# Editing an antibody against a lichenan-specific enzyme IIA

The surface this antibody covered was built from helices. At one side lay a greasy patch of methionine, valine and leucine, bordered by histidines. At the other lay a polar stretch of asparagine, serine, lysine and glutamate. The target was the lichenan-specific phosphotransferase enzyme IIA component from Bacillota, and the binder was an Fv, a pair of VH and VL domains.

Target sequence: MEILSMEQIVMELVVNGGNARSKAMAAIKAAKGGDFELAKEKIKEANEALNKAHDFQTSLIQKEAAGESLEISLLMVHAQDHLMNAMTVRDLAKEMVSMYEEFRK

Starting design: VH: QVQLVQSGAEVKKPGASVKVSCKASGYIFLLTTIHWVRQAPGQGLEWMGYIDNLLNKTKYAQNFQDRVTMTRDTSISTAYMELSRLRSDDTAVYYCARLDIEVIYNGGFDYWGQGTTVTVSS VL: DIVMSQSPSSLSASVGDRVTITCKSSQSIYDKKSRNTLLAWYQQKPGKSPKLLIYWASELESGVPDRFSGSGSGTDFTLTISSLQPEDFATYYCQQSYDGVTFGQGTKLEIK

Here is the predicted structure of the unmutated complex.
């Protein structure tokens, strides 16, 4: 089994977090234009990206709980913050899509 | 403010090498990929390759594979492209461009350097 | 290598016209993992670096006027300028980033 480097994990967190954030913003844009099917699909895609990033986090937490020593860098902290921000944007985007849909009723 | 500043113009003879620098500022250099693109006079854009600054990994376009080397120095946020065994048809403007992996997954190059003119003449 | 075929190679139009530029890839550039179509459009004015207009085939880059739009999927893509302005004189390039990077040959837009 291949052990991913911390740099590779940072990459996965940042890329998936960024993809999730961009999809969440695209969902808001679709809802503003009245395309609620597209908006909901974009939220689903954002969720998928966040789940991929979360799997990497979960593997690290499991290794730490099993007693492995993990080095924490400022870059890893930044990647974690980036991911948490993407989760927040996704959650708010869901609310905004719902608001636009309600306004169209 | 995001900025990519390239080294100055170069004049070379056939058979020589050229090394162009691209200094980044205003963002986290490690969380980007630097691509190199050239444009011969009156011609279109030609991709040469990239370096992933975080992983220190490169990928080169097939027709440059044996002549190009892309490196970076993270301590000064600078990427380099070296092209060897220069020919007259390597005369072009050479650009560096960034791909920001935090915002756009394999999207587009949102910032470009100003370009470096390399002239190869006998 | 994925070939990007752009058309027309050049065109002239008047201010206020609707302009359409097309780009065709030699294979699909849709990435199923990210669910993104990896197609970008650039504008380049003489003596200047290219400027990103559109990414993921249809997403407008920040600061780009909304008269620019992108569309298409699979292998056929279109850049549209809904009402041409004098500052839109430039050469336009499409770009795939699905497998390496390749650019279309460019479309030179001249404004009368």
């Amino acid at each position: 089994m291949e052990i991913l480097s911390m740099e590779q994990i940072v990459m996965e967190l940042v890329v998936n977090g960024g993809n999730a954030r961009s999809k969440a913003m695209a969902a808001i844009k679709a809802a503003k234009g009245g395309d609620f099917e597209l908006a909901k699909e974009k939220i689903k895609e954002a969720n998928e990206a966040l789940n991929k990033a979360h799997d990497f986090q979960t593997s690290l937490i499991q290794k730490e709980a099993a007693g492995e020593s993990l080095e924490i860098s400022l870059l890893m902290v930044h990647a974690q913050d980036h991911l948490m921000n993407a989760m927040t944007v996704r959650d708010l985007a869901k609310e905004m899509v719902s608001m636009y849909e309600e306004f169209r009723k | 403010q995001v900025q990519l500043v390239q080294s100055g113009a170069e004049v070379k003879k056939p058979g020589a090498s050229v090394k162009v620098s691209c200094k980044a500022s205003g963002y986290i250099f490690l969380l980007t990929t630097i691509h190199w693109v050239r444009q011969a006079p009156g011609q279109g854009l030609e991709w040469m390759g990239y370096i992933d600054n975080l992983l220190n990994k490169t990928k080169y376009a097939q027709n440059f594979q044996d002549r190009v080397t892309m490196t970076r120095d993270t301590s000064i946020s600078t990427a380099y492209m070296e092209l060897s065994r220069l020919r007259s048809d390597d005369t072009a403007v050479y650009y560096c461009a960034r791909l920001d992996i935090e915002v756009i997954y394999n999207g587009g190059f949102d910032y470009w350097g100003q370009g470096t003119t390399v002239t190869v003449s006998s | 290598d994925i070939v990007m075929s752009q058309s027309p190679s050049s065109l002239s139009a008047s201010v206020g016209d609707r302009v359409t530029i097309t780009c065709k890839s030699s294979q699909s550039i849709y990435d199923k993992k990210s669910r993104n179509t990896l197609l970008a459009w650039y504008q380049q004015k003489p003596g200047k670096s290219p400027k990103l207009l559109i990414y993921w085939a249809s997403e407008l880059e920040s600061g780009v006027p909304d008269r620019f739009s992108g569309s298409g999927s699979g292998t056929d893509f279109t850049l549209t300028i809904s009402s041409l302005q004098p500052e839109d004189f430039a050469t336009y390039y499409c770009q795939q980033s699905y497998d390496g990077v390749t650019f279309g040959q460019g479309t030179k837009l001249e404004i009368k």

All structures and binding effects described here were computed, not measured. Numbering runs sequentially along each chain rather than by an antibody scheme. Binder residues are labelled VH or VL, and numbered residues without a label belong to the target. Each mutant was made from, and compared with, the best design so far, called the reference.

1. The first mutant combined VH aspartate 52 to serine, VH isoleucine 101 to leucine, VL serine 34 to isoleucine and VL arginine 35 to lysine. VH Asp52 had grazed Met11, VH Ile101 had rested on Met11, Val14 and Val15, and VL Ser34 had brushed Asn19 and Lys23. VL Arg35 had formed salt bridges with Glu41, Glu45 and Glu48. The predicted interaction was essentially unaffected, so the reference stayed. The leucine lost Val14 and the lysine bridged only to Glu48, while VL Ile34 gained a backbone hydrogen bond to Lys23. The lost salt bridges may have been worth little.

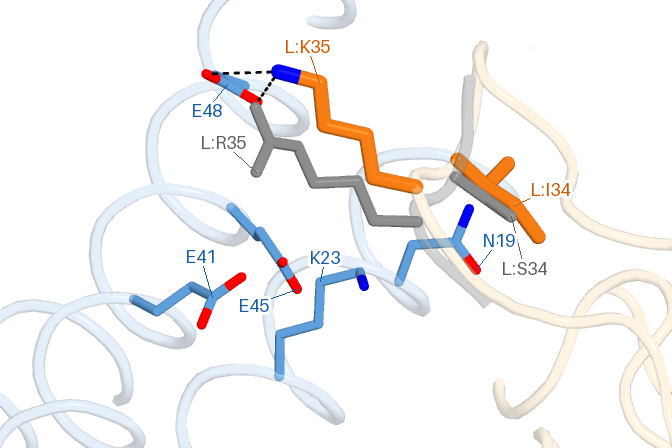
VL arginine 35 to lysine and serine 34 to isoleucine near Asn19, Lys23, Glu41, Glu45 and Glu48, with old side chains gray, new ones orange and target residues blue. Each close-up shows one of several predicted models, with close polar atoms joined by dashes; the text counts only contacts that most of the models share.

2. Next came VH isoleucine 28 to asparagine, VH valine 103 to aspartate, VL arginine 35 to histidine and VL leucine 60 to proline. The old residues had, respectively, leaned on His78, made a backbone hydrogen bond to Ser22, paired with the glutamates and skimmed Lys29. Against the reference, this set was predicted to tie and was dropped. The VH contacts faded and the histidine formed no salt bridges, though it hydrogen-bonded to Glu48. New links from VL Ser34 to Asn19 and VL Glu59 to Lys29 may have compensated.

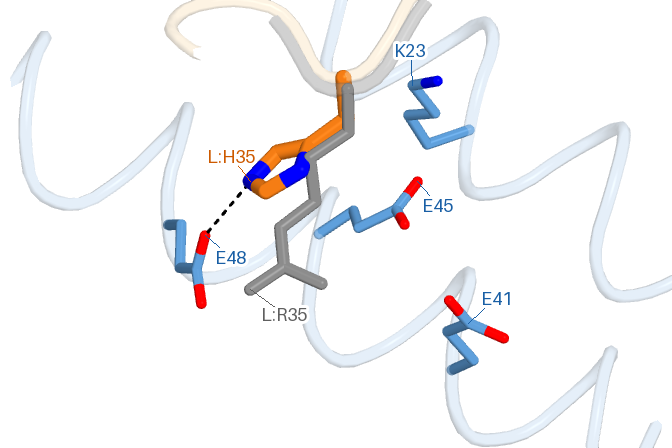
VL arginine 35 to histidine, with Lys23, Glu41, Glu45 and Glu48.

3. VH leucine 55 to isoleucine was paired with VH glutamate 102 to arginine. The leucine had covered Glu7, Gln8 and Met11, while the glutamate had touched Val14 and hydrogen-bonded to His78 and, through the backbone, His82. The binder's predicted hold was far weaker, and the pair was discarded. No reliable bound structure emerged. Reversing the charge beside the histidines is a plausible cause, but isoleucine's different branching could also have mattered.

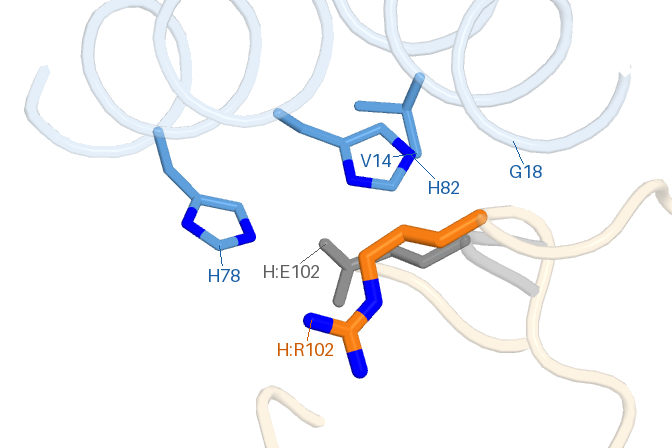
VH glutamate 102 to arginine, with Val14, Gly18, His78 and His82.

4. VH tyrosine 105 to phenylalanine removed the hydroxyl from a ring lying against Val15. This mutant was expected to bind about as well, and the tyrosine stayed. The new ring still met Val15, suggesting that the hydroxyl added little.

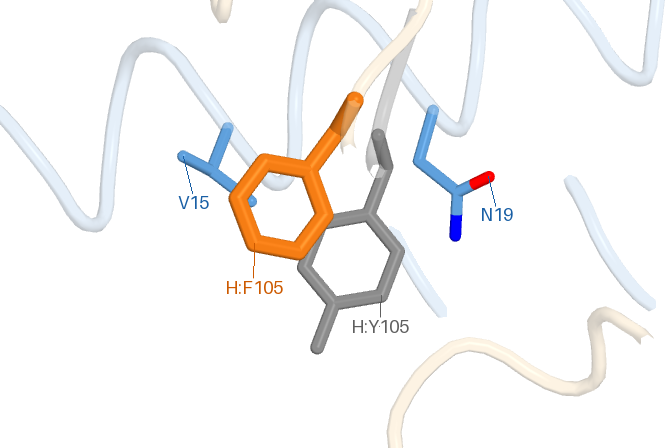
VH tyrosine 105 to phenylalanine, with Val15 and Asn19.

5. This mutant carried VH isoleucine 28 to valine, VH leucine 31 to tryptophan, VH leucine 54 to glycine and VL arginine 35 to lysine. VH Ile28 had touched His78, VH Leu31 had met Leu75, VH Leu54 had covered Glu7 and Met11, and the arginine had faced the glutamates. The set was predicted to be very detrimental to binding and was dropped. The binder could not be placed with confidence. Tryptophan may have crowded the greasy patch, or glycine may have left it uncovered.

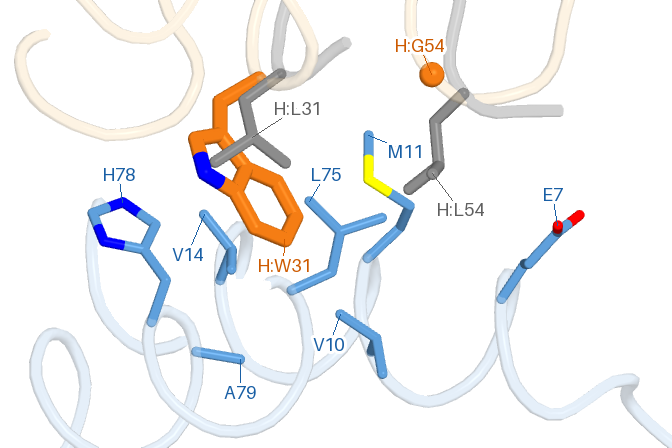
VH leucine 31 to tryptophan and leucine 54 to glycine, with Glu7, Val10, Met11, Val14, Leu75 and His78.

6. VH isoleucine 104 to asparagine came with VL lysine 33 to tyrosine. The isoleucine had lacked a lasting contact, and the lysine had made a backbone hydrogen bond to Lys52. The predicted interaction benefited, and this became the reference. The asparagine hydrogen-bonded to Ser22, the tyrosine kept the backbone bond while lying against Lys52, and VH Tyr105 now reached Met11. Either edit could have helped, one by supplying a polar partner and the other by replacing a like charge with a ring.

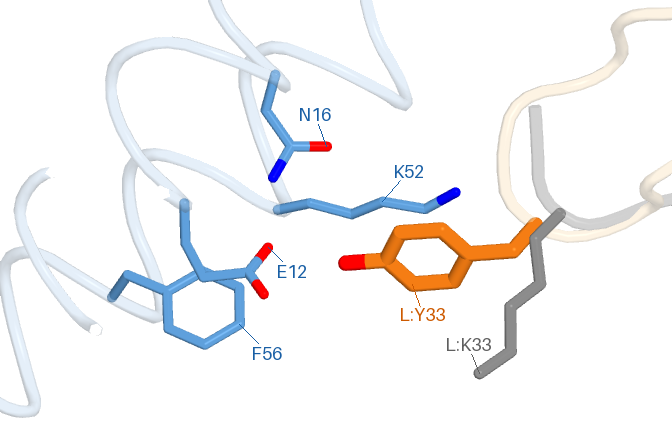
VL lysine 33 to tyrosine, with Glu12, Asn16, Lys52 and Phe56.

7. VH aspartate 52 to asparagine altered a residue that now pressed on Met11. It won against the reference on predicted binding and was carried forward. The asparagine only grazed Met11, so no new contact explained the gain. A neutral amide may be easier to hold beside a greasy residue, although the uncharged serine in mutant 1, among other edits, had brought no gain.

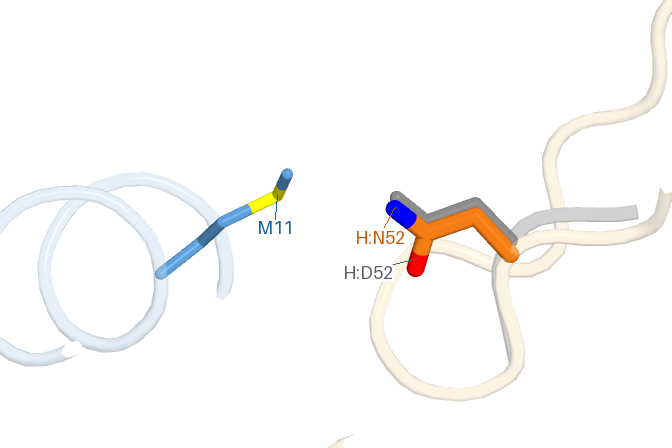
VH aspartate 52 to asparagine, with Met11.

8. VH threonine 32 to serine trimmed a residue with no stable target contact. The modelled hold was about unchanged, and the reference stood. Serine made no contact either, so the methyl group was probably dispensable.

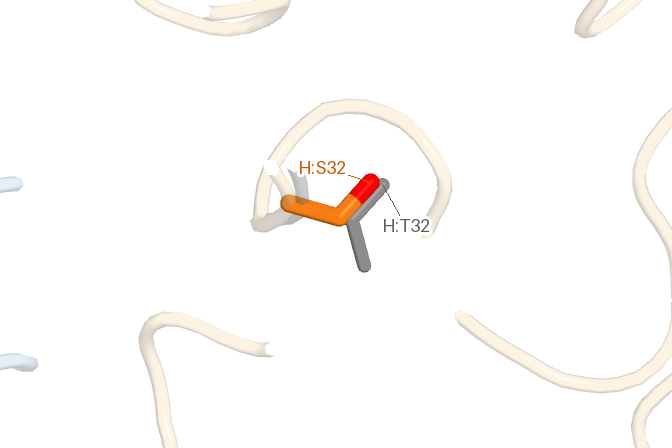
VH threonine 32 to serine, with no target residue near enough to draw.

9. VL serine 34 to threonine changed a residue that had a backbone hydrogen bond to Asn19. The mutant was expected to bind much the same and was not kept. The bond survived, probably because it did not depend on the added methyl group.

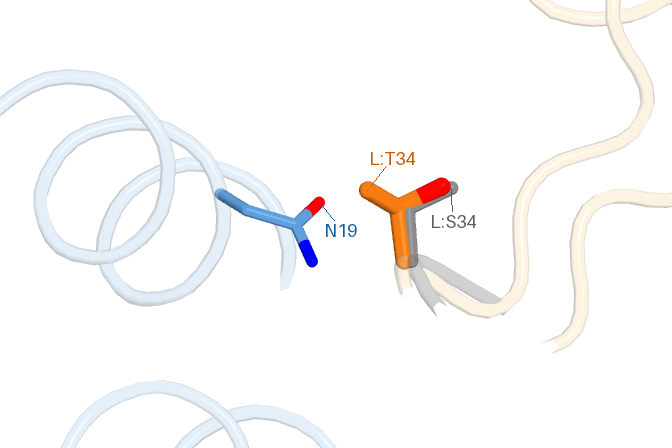
VL serine 34 to threonine, with Asn19.

10. Here VH threonine 32 to serine and VH isoleucine 101 to leucine joined VL lysine 32 to serine and VL arginine 35 to lysine. Neither position 32 had engaged the target. The isoleucine had touched Met11 and Val14, and the arginine Lys23, Glu45 and Glu48. The combination was predicted to be beneficial and became the reference. Yet the leucine lost Val14, the lysine lost the Glu48 salt bridge and neither serine found a partner, so the contacts did not explain the gain. Only VL Ser32 had not already appeared in a tie, but it was never tested alone.

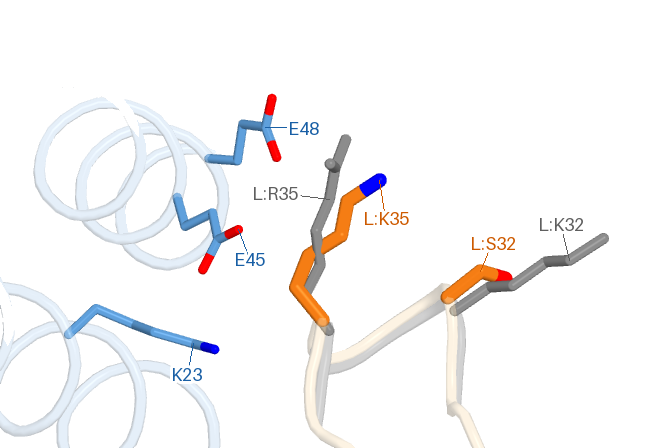
VL arginine 35 to lysine and lysine 32 to serine, with Lys23, Glu45 and Glu48.

11. VL tyrosine 33 to tryptophan was paired with VL asparagine 36 to histidine. The tyrosine had lain against Lys52, and the asparagine had hydrogen-bonded to Asn19 and Lys23. The predicted interaction suffered, and neither edit was kept. Tryptophan preserved the Lys52 contacts, while histidine bonded to Asn19 but merely touched Lys23. That lost hydrogen bond may have been the cost, though the larger ring could have contributed.

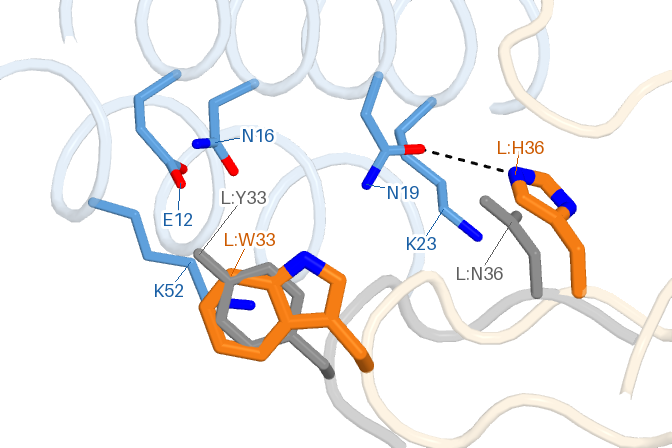
VL tyrosine 33 to tryptophan and asparagine 36 to histidine, with Glu12, Asn16, Asn19, Lys23 and Lys52.

12. VH threonine 33 to isoleucine changed another residue without a lasting contact. On computed binding it tied with the reference, which stayed. VH Leu101 picked up Val15, but the isoleucine itself remained off the target, which probably explains the tie.

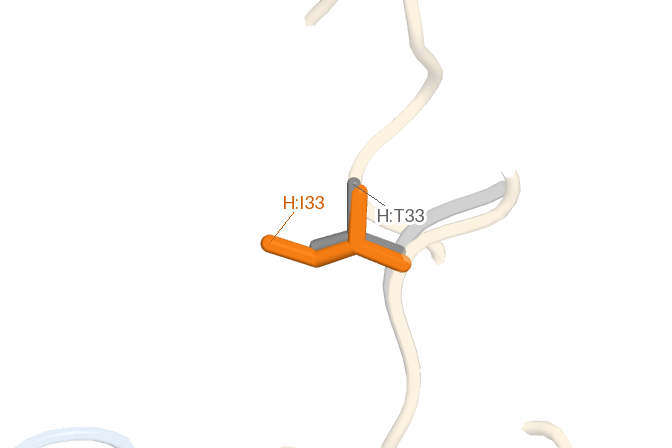
VH threonine 33 to isoleucine, with no target residue near enough to draw.

13. VH tyrosine 105 to leucine accompanied VL asparagine 36 to histidine. The tyrosine had covered Met11 and Val15, and the asparagine had bonded to Asn19 and Lys23. The computed hold was weaker, and the mutant was set aside. Leucine touched Val15 and Asn19 but not Met11, histidine again lost the Lys23 hydrogen bond, and VH Asn104 lost its bond to Ser22. Two predicted losses cast suspicion on the histidine, though neither isolated it.

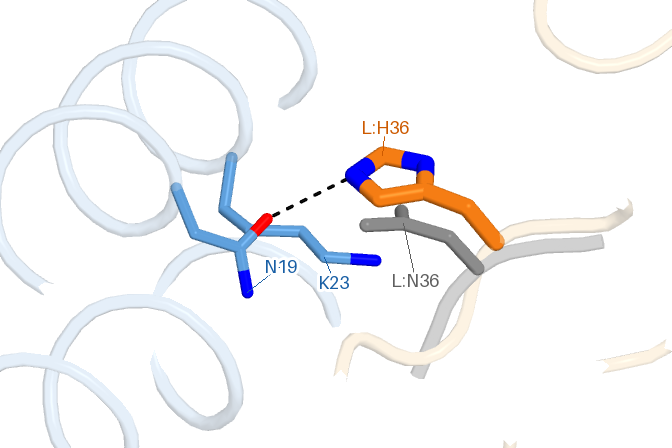
VL asparagine 36 to histidine, with Asn19 and Lys23.

14. This mutant combined VH leucine 31 to phenylalanine, VL tyrosine 33 to lysine, VL lysine 35 to serine and VL aspartate 99 to glutamate. The leucine had met Leu75, the tyrosine Lys52, and the lysine Lys23 and Glu45, while the aspartate had no steady partner. With these edits in place, the mutant was predicted to bind worse and was dropped. Phenylalanine spread over Val10, Val14, Leu75 and His78, and serine kept its predecessor's contacts, but VL Lys33 retained only the backbone bond to Lys52. Losing the tyrosine ring may have hurt, or the phenylalanine may have been too bulky despite its wider reach.

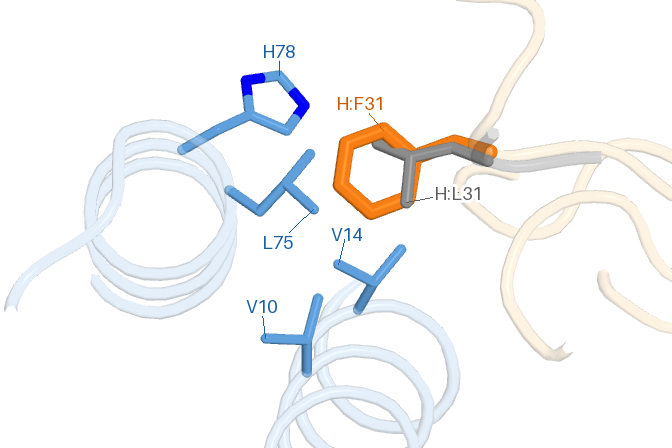
VH leucine 31 to phenylalanine, with Val10, Val14, Leu75 and His78.

15. VH leucine 55 to proline came with VL tryptophan 56 to tyrosine. The leucine had covered Glu7, Gln8 and Met11, and the tryptophan had rested on Ser22. The pair was predicted to be highly detrimental and was not kept. Both replacements only brushed the target, VH Glu102 lost its backbone bond to His82, and VH Tyr105 left Met11. Looser packing at both sites, perhaps with a loop bent by proline, may have shifted the whole binder.

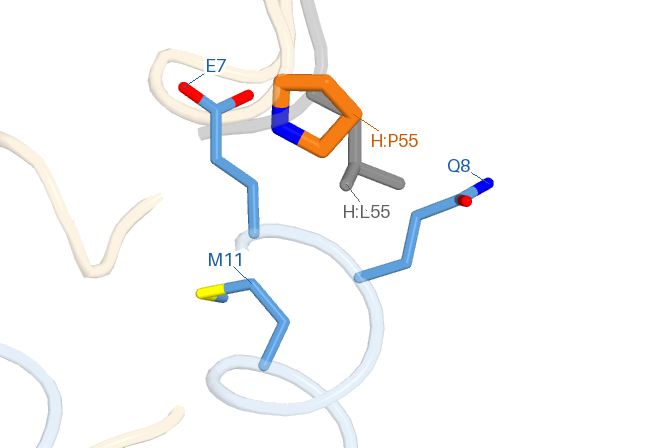
VH leucine 55 to proline, with Glu7, Gln8 and Met11.

16. VH lysine 57 to glutamate reversed a charge that had just reached Gln8. The predicted interaction was essentially unaffected, and the lysine stayed. Glutamate made no lasting contact, suggesting a position too peripheral for charge to matter.

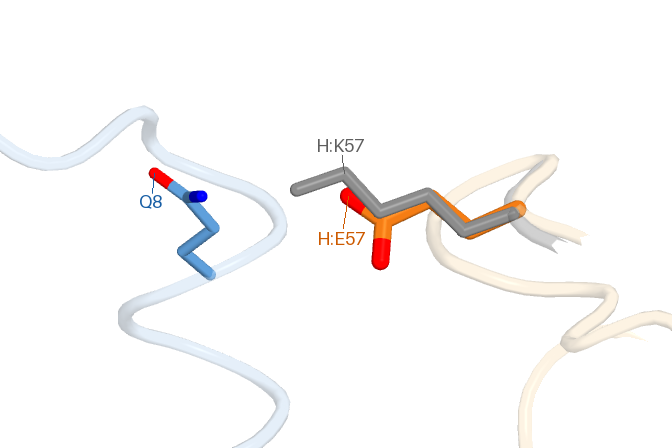
VH lysine 57 to glutamate, with Gln8.

17. VH tyrosine 105 to arginine replaced the ring covering Met11 and Val15. It lost to the reference on predicted binding and was discarded. Arginine found no stable contact, although VH Leu101 and VH Asn104 gained some packing. Given the earlier tie with phenylalanine, this greasy spot seemed to prefer an uncharged, hydrophobic ring.

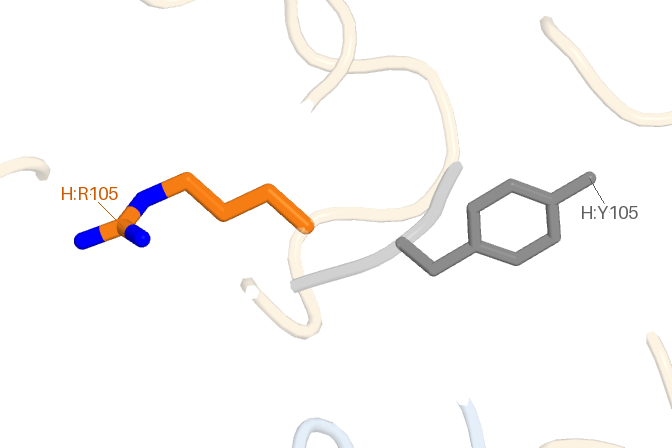
VH tyrosine 105 to arginine, with the old binder laid onto the new pose and no target residue near enough to draw.

18. VH isoleucine 28 to leucine, VH glutamate 102 to threonine and VH tyrosine 105 to histidine joined VL serine 34 to threonine. The isoleucine had touched His78, the glutamate Val14 and both histidines, the tyrosine Met11 and Val15, and the serine Asn19. The predicted hold was far weaker, and the reference stood. VH Leu28 and VL Thr34 preserved the old contacts. VH Thr102 touched Val14 and His82 but bonded to neither histidine, VH His105 came off the target, and VH Asn104 lost Ser22. These losses within one loop, CDR-H3, were the likeliest cause.

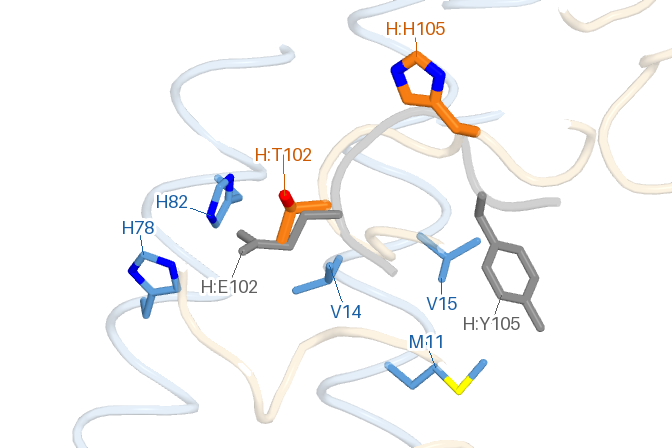
VH glutamate 102 to threonine and tyrosine 105 to histidine, with Met11, Val14, Val15, His78 and His82.

The best design overall was mutant 10, predicted to bind far better than the start and with a confidently modelled interface. It carried the edits of mutants 6, 7 and 10, which gave it Ser32, Asn52, Leu101 and Asn104 in VH, and Ser32, Tyr33 and Lys35 in VL.

Final design: VH: QVQLVQSGAEVKKPGASVKVSCKASGYIFLLSTIHWVRQAPGQGLEWMGYINNLLNKTKYAQNFQDRVTMTRDTSISTAYMELSRLRSDDTAVYYCARLDLEVNYNGGFDYWGQGTTVTVSS VL: DIVMSQSPSSLSASVGDRVTITCKSSQSIYDSYSKNTLLAWYQQKPGKSPKLLIYWASELESGVPDRFSGSGSGTDFTLTISSLQPEDFATYYCQQSYDGVTFGQGTKLEIK

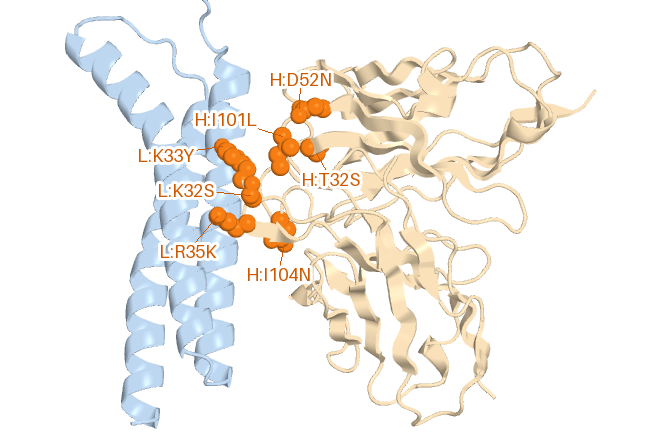
The whole final complex, with the target pale blue, the binder pale orange and side chains that differ from the start as orange spheres.

On this target, the predictions favored hydrophobic cover around Met11 and Val15: leucines at VH 54 and 55, leucine or isoleucine at VH 101, and tyrosine or phenylalanine at VH 105. Nearby, they preferred asparagine to aspartate at VH 52, the only gain traced to a single edit. VH Ile28 and VH Leu31 covered His78 and Leu75, while VH Glu102 supplied hydrogen bonds to the histidines.

On the polar side, they favored designs with asparagine at VH 104 facing Ser22, asparagine at VL 36 facing Asn19 and Lys23, tyrosine at VL 33 against Lys52, and tryptophan at VL 56 against Ser22. Salt bridges from VL 35 appeared dispensable.

The clearest thing to avoid was arginine at VH 105. With less certainty, because the edits came in groups, the predictions also argued against replacing VH Glu102, disturbing VH Leu54, VH Leu55 or VL Trp56, putting a large ring at VH 31, or placing histidine at VL 36.